# Nanobody edits against a Brassica transposase-associated domain-containing protein

The target is a transposase-associated domain-containing protein from Brassica.

Target sequence, possibly one domain of the protein: MSSGVYYRSWMDKPHLDPNTNLLTEEYVQGIGKFMRLVQQQPDAKSGMLRCPCSTCNNNKVIKEFDVWTHLYMKGFSRNYKVWYLHGEISF

Starting nanobody, numbered sequentially rather than by an antibody scheme: EVQLVESGGGLVQPGGSLTLSCAASGFTFSNYMFAWYRQAPGKKRELVAYIVNRVVSRYMKSVKGRFTISRDNAKNSVYLQMNSLRAEDTAVYYCAARHFYDEKDYWGQGTLVTVSS

The two are predicted to dock like this:
Amino acid sequence: MSSGVYYRSWMDKPHLDPNTNLLTEEYVQGIGKFMRLVQQQPDAKSGMLRCPCSTCNNNKVIKEFDVWTHLYMKGFSRNYKVWYLHGEISF
Amino acid sequence: EVQLVESGGGLVQPGGSLTLSCAASGFTFSNYMFAWYRQAPGKKRELVAYIVNRVVSRYMKSVKGRFTISRDNAKNSVYLQMNSLRAEDTAVYYCAARHFYDEKDYWGQGTLVTVSS
Repeated sequence: MSSGVYYRSWMDKPHLDPNTNLLTEEYVQGIGKFMRLVQQQPDAKSGMLRCPCSTCNNNKVIKEFDVWTHLYMKGFSRNYKVWYLHGEISF
Repeated sequence: EVQLVESGGGLVQPGGSLTLSCAASGFTFSNYMFAWYRQAPGKKRELVAYIVNRVVSRYMKSVKGRFTISRDNAKNSVYLQMNSLRAEDTAVYYCAARHFYDEKDYWGQGTLVTVSS
């Protein structure tokens, strides 16, 4: 089990289950981790965040609830695996 | 036609508990995420909690640990269990539904919760 498992590899997989047309469980849990990081930020009480979907590309600040719709429709921006614009720190 | 009907509101003393219910009809329940909002007199409507599926839910900071949102897909219902109620929780509580592929919300009529001695 060496290939295909790497840092946040779930972000490179299809985000929707083709049988249900819903987010895969792995993807939903991944978004959950992302949203927990957002809650730690100084502006978390606003209910607004940079949208990391592949269309917004971290360039729009929208409501948290709307970010779920965008991620459902479009998934995360590719290559945004360290969430530094949302307060994640990497050494 | 999408319908959301809230119930379970009422008068309760500080420290008490209430369970709010939201009965949904007119759509495929599993294709929607749900939220509870509240609006106190003179204030803007604010998001209290939301639930995406049976696993992922999130809460505003002031209610975390006191309120629990849940959904029962078999009964087409969403619930808000409210414990350790405070006067500041007094508001009209609204159930909202959003289809995963749409930014349009559907709203119920609201149910009044009053927390008072």

All structures and outcomes here are computational predictions, and none is an experimental measurement.

## Variant 1

Y50S+V52I+R58M is a far poorer predicted binder than the starting design, which serves as the reference. In the reference's CDR2, Y50 hydrogen-bonds to target E64 and W68 and lies against F65, V52 contacts W68, and R58 forms a salt bridge with E64. Serine lacks the ring and methionine the charge, but no reliable complex is modelled to show which edit matters.

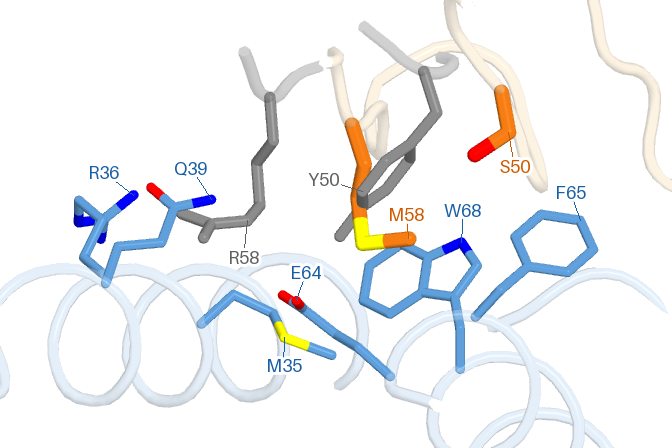
R58M and Y50S near target M35, Q39, E64, F65 and W68, with old side chains gray, new ones orange and target residues blue. Only one of the repeated predictions is pictured each time, with dashes for its possible hydrogen bonds; the text goes by what most predictions agree on, which may be fewer bonds.

## Variant 2

With F34Y+Y50F, predicted affinity is much lower. Binder F34, in CDR1, only grazes target F65. Phenylalanine at 50 keeps the ring but lacks the hydroxyl for bonding to target E64 and W68. That loss is a plausible cause, although the variant's placement is uncertain and F34Y may contribute.

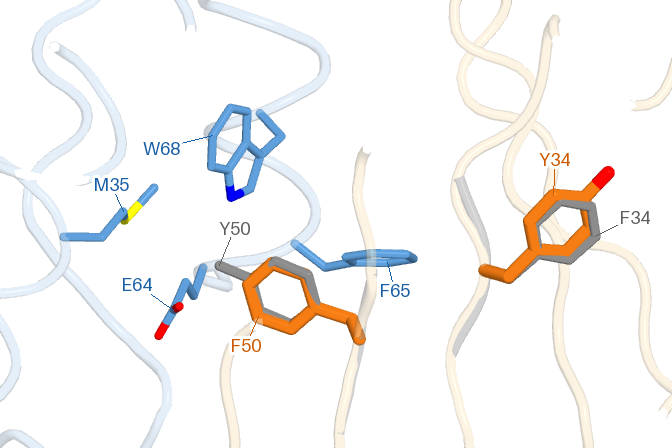
Y50F and F34Y, overlaid on the reference pose, near target M35, E64, F65 and W68.

## Variant 3

Y50V+R58K is expected to be a much weaker binder. Lysine preserves the charge that pairs with target E64, while valine offers neither tyrosine's reach nor its hydroxyl. No convincing binding mode emerges, suggesting that a positive charge at 58 is not enough to hold CDR2 in place.

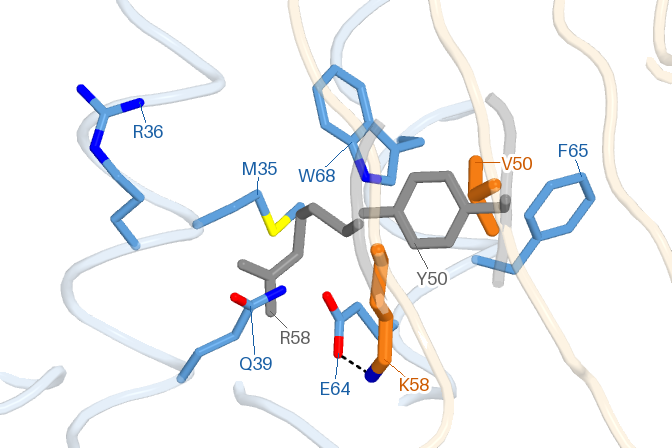
R58K and Y50V beside target M35, Q39, E64, F65 and W68.

## Variant 4

V55R+Y101R is a better predicted binder and becomes the reference. In CDR3, R101 keeps tyrosine's contact with target Y72 but gives up its hydrogen bonds to N21. In CDR2, R55 only brushes target E25 and Q29.

Hydrogen bonds appear elsewhere, from binder N53 to target E25 and from the binder's D102 backbone to target T69. The loops may be settling more favorably, though neither edit can be credited alone.

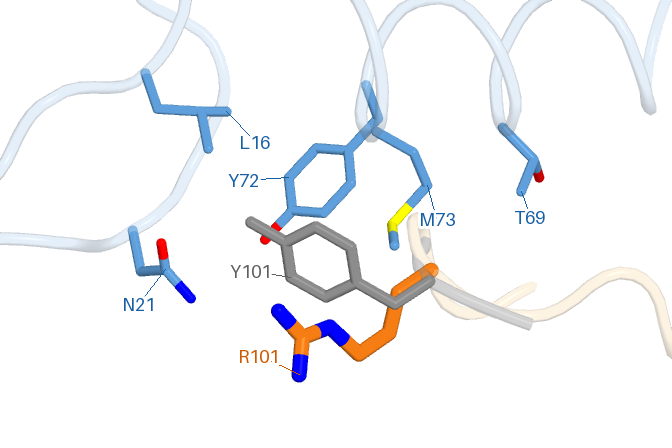
Y101R with target N21, T69, Y72 and M73.

## Variant 5

Predicted affinity is lower for R98K+E103D than for the new reference. In CDR3, K98 retains the salt bridge to target D66 but loses arginine's hydrogen bonds to T69 and the F65 backbone. D103 loses glutamate's contacts with target T69 and H70 and sits near the similarly charged D66. Both edits conserve charge, so reach and hydrogen-bond geometry appear to matter here.

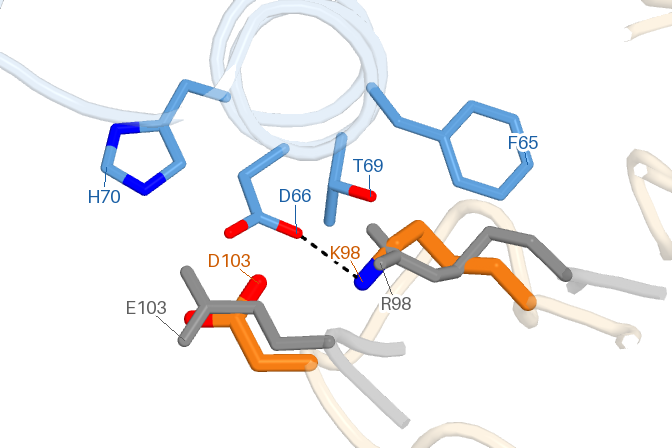
R98K and E103D near target F65, D66, T69 and H70.

## Variant 6

V56L+R98K is a poorer predicted binder. In CDR2, L56 still contacts target V28 and W68, exchanging Q29 for G32. K98 again loses arginine's hydrogen bonds, and binder D102 and E103 lose contacts with target T69. The parallel with variant 5 points to R98K without isolating it.

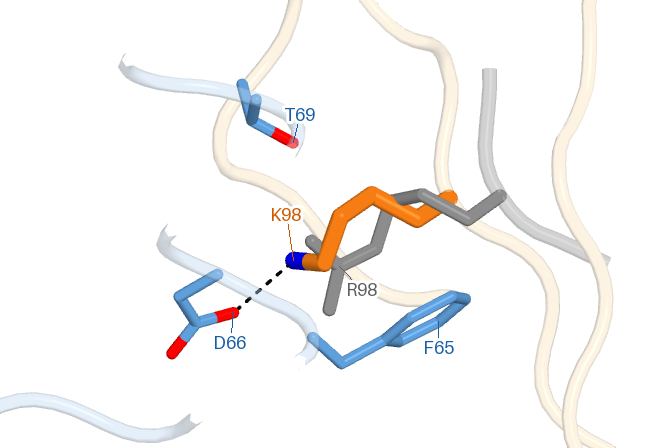
R98K beside target F65, D66 and T69.

## Variant 7

For Y50F+R101F, predicted affinity is far lower. The edits remove the hydroxyl that bonds to target E64 and W68 and replace the arginine resting on Y72, leaving no dependable model of the complex. Y50F now accompanies a large loss with different partner edits, which suggests that the ring alone is insufficient.

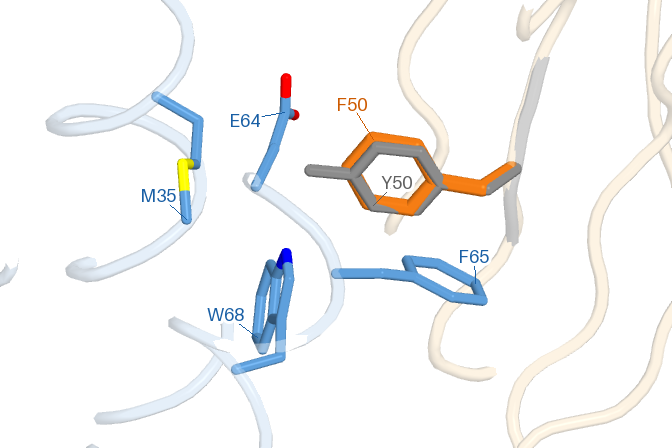
Y50F, superimposed on the reference pose, with target M35, E64, F65 and W68.

## Variant 8

N31D+M33V, both in CDR1, is expected to be a far weaker binder. In the reference, binder N31 is marginal to target L22, whereas M33 lies against F65 and W68. A short, branched valine may fail to reach those rings, but the variant's position is too uncertain to confirm this.

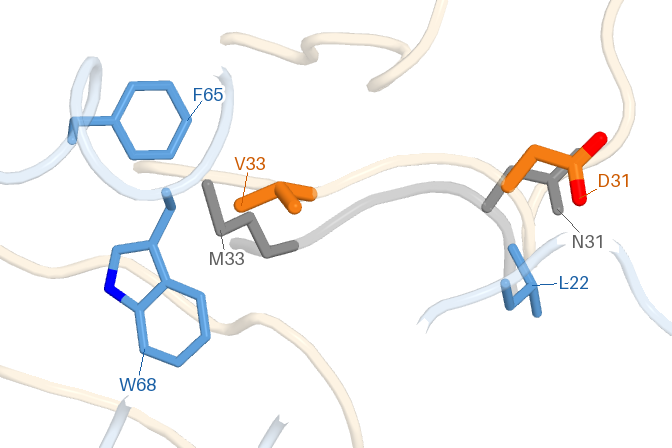
M33V and N31D near target L22, F65 and W68.

## Variant 9

S30I+V52S gives a much poorer predicted binder. Binder S30, in CDR1, scarcely reaches target L22, while V52 sits against V28 and W68. A small polar serine would cover that hydrophobic patch poorly. Without a trustworthy pose, however, an effect of S30I cannot be excluded.

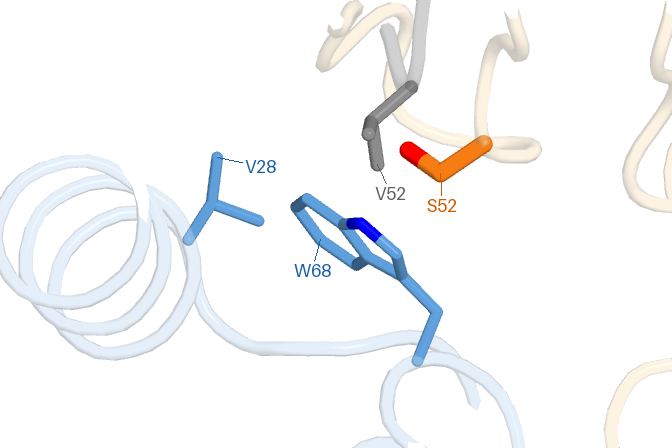
V52S beside target V28 and W68.

## Variant 10

R55Y+R98E has much lower predicted affinity. Binder R55 is peripheral in the reference, but R98 bonds to target F65, D66 and T69. Glutamate would turn the salt bridge with D66 into repulsion, a likely reason why the variant cannot be placed reliably.

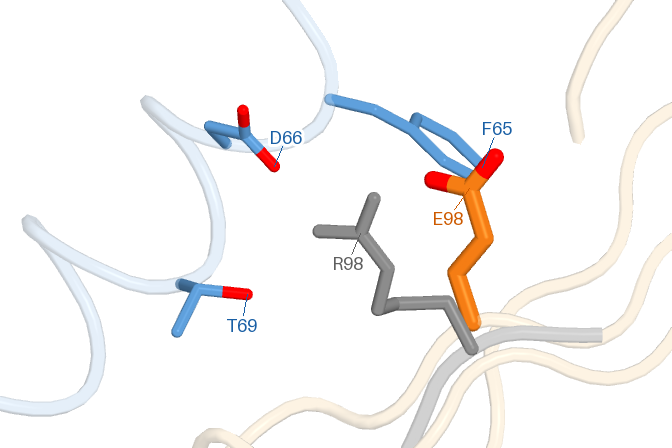
R98E, laid onto the reference pose, near target F65, D66 and T69.

## Variant 11

N53T+V56L+R58L is expected to be a stronger binder, and all three CDR2 edits enter the reference. T53 gives up asparagine's hydrogen bond to target E25, and L56 contacts target V28, G32 and W68. L58 loses the salt bridge to target E64 and the hydrogen bond to Q39, and lies against M35, R36 and Q39. The binder's S57 backbone gains a hydrogen bond to target R36, while K61 loses contact with Q39.

Leucines may suit this helical surface, where glycine leaves room and longer side chains expose nonpolar stretches. The individual contributions are unresolved.

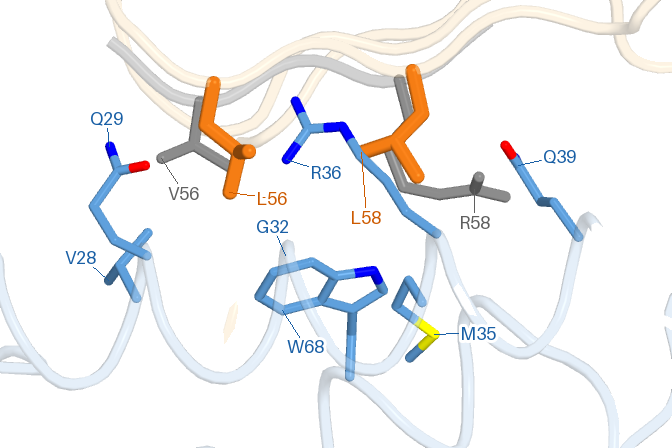
R58L and V56L with target V28, G32, M35, R36, Q39 and W68.

## Variant 12

Predicted affinity is higher with S30L+H99N, which becomes the reference. Binder L30 only skims target L22, and N99 in CDR3, like the histidine before it, hardly meets T69. Elsewhere, binder R55 gains packing against target E25 and a backbone hydrogen bond to Q29, while R101 loses contact with M73. The edited residues' own contacts do not explain the gain.

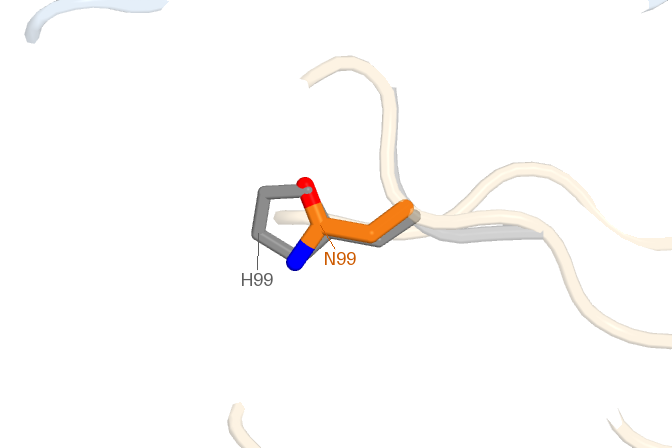
H99N, with no target residue close enough to be drawn.

## Variant 13

R98Y+E103Y+D105F is a far poorer predicted binder. Aromatic rings replace three charged CDR3 side chains, including R98, which pairs with target D66, and E103, which bonds to target H70. Binder D105 has only a glancing contact with target F65. Lost polar bonds and added bulk could both explain the absence of a credible complex.

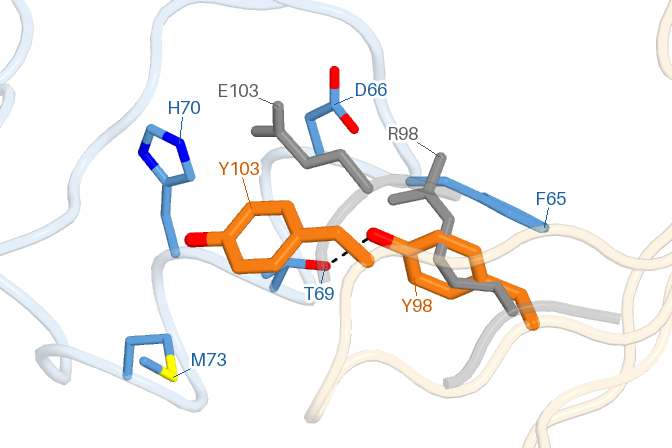
R98Y and E103Y near target F65, D66, T69, H70 and M73.

## Variant 14

T53N+L58R is expected to be a weaker binder. Restoring these starting residues recovers hydrogen bonds to target E25 and Q39 and the salt bridge to E64. However, the packing of binder 53 on target V28 and of 58 on R36 disappears, as do backbone hydrogen bonds from binder S57 to target R36 and from F100 to T69. Because L56 stays, the result supports T53 and L58 as a pair, perhaps through a closer fit.

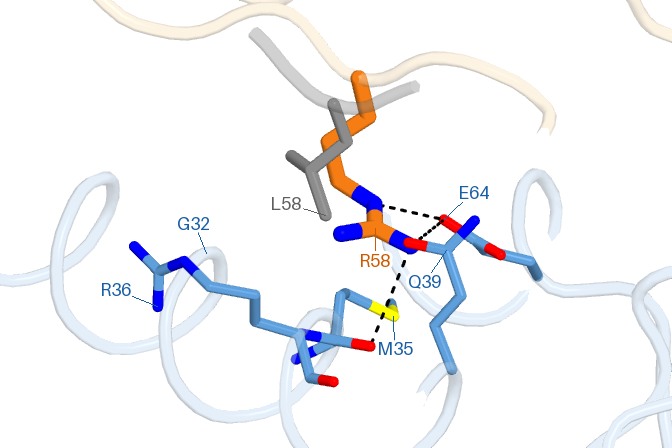
L58R beside target M35, R36, Q39 and E64.

## Variant 15

With T53R+L58Y, predicted affinity is lower. R53 adds a salt bridge to target E25 and a hydrogen bond to the L23 backbone. Y58 keeps leucine's contacts, reaches target W68 and bonds to the G32 backbone. Meanwhile, binder R55 loses its hold on target E25 and Q29, and L56 leaves G32. The larger side chains may gain their contacts at their neighbors' expense.

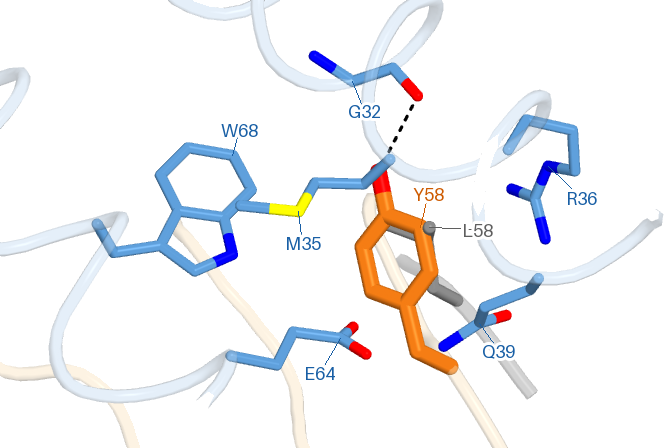
L58Y with target G32, M35, R36, Q39 and W68.

## Variant 16

N31S+M33R yields a much poorer predicted binder. Binder position 31 remains marginal to target L22. R33 keeps methionine's contacts with target F65 and W68 and adds hydrogen bonds to T69 and the F65 backbone. Binder R98 loses its own bond to T69, and R55 loses its contacts with target E25 and Q29. Placing a charge against the aromatic patch, in competition with R98, may cost more than the new bonds return.

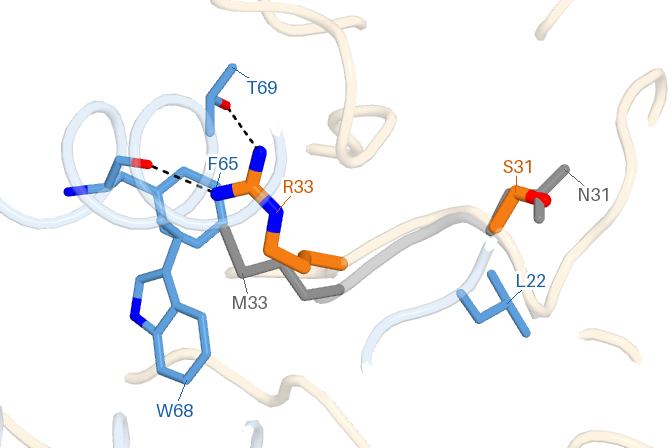
M33R and N31S near target L22, F65, W68 and T69.

## Variant 17

Predicted affinity is far lower for M33A+R98N. Alanine removes most of the side chain covering target F65 and W68, and asparagine cannot form the salt bridge to D66. No well-defined complex is predicted, and either edit could be responsible.

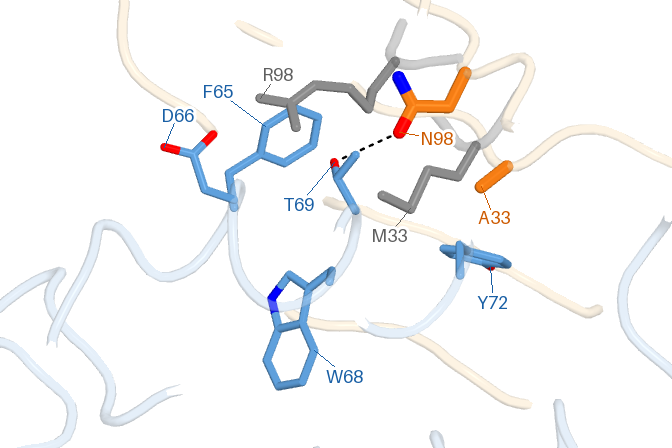
R98N and M33A with target F65, D66, W68, T69 and Y72.

## Final design and what the target favors

Variant 12 is the best design overall and a far better predicted binder than the start. It carries S30L+N53T+V55R+V56L+R58L+H99N+Y101R.

Final sequence: EVQLVESGGGLVQPGGSLTLSCAASGFTFLNYMFAWYRQAPGKKRELVAYIVTRRLSLYMKSVKGRFTISRDNAKNSVYLQMNSLRAEDTAVYYCAARNFRDEKDYWGQGTLVTVSS

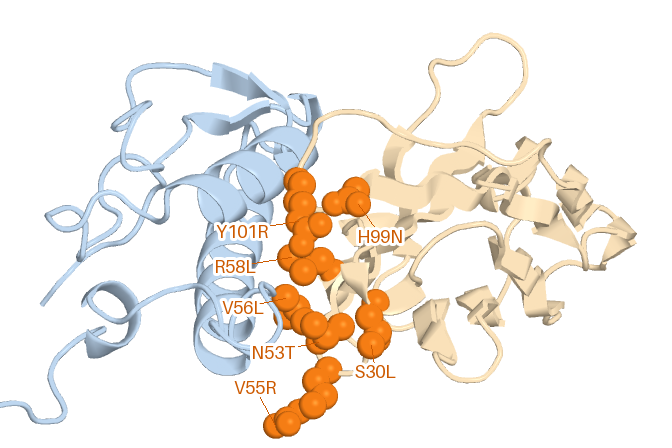
The final complex, with the target pale blue, the binder pale orange and side chains that differ from the start as orange spheres.

The predictions favor a binder anchored on target E64, F65, D66, W68 and T69. This core appears to need a flexible nonpolar methionine at binder position 33, tyrosine with its hydroxyl at 50, a small hydrophobic residue at 52 and arginine at 98. Glutamate at 103 reaches target H70, while binder F100 and R101 cover target Y72. Along the target's helical stretch from V28 to Q39, the favored combination is threonine at 53 with leucines at 56 and 58.

Because the edits come in groups, these single-position preferences are inferences. The predictions argue against shortening or charging binder M33, removing the Y50 hydroxyl, making V52 polar, or replacing R98, even with lysine. They also disfavor bulkier residues at 53 and 58 together, where additional hydrogen bonds and salt bridges accompany lower predicted affinity.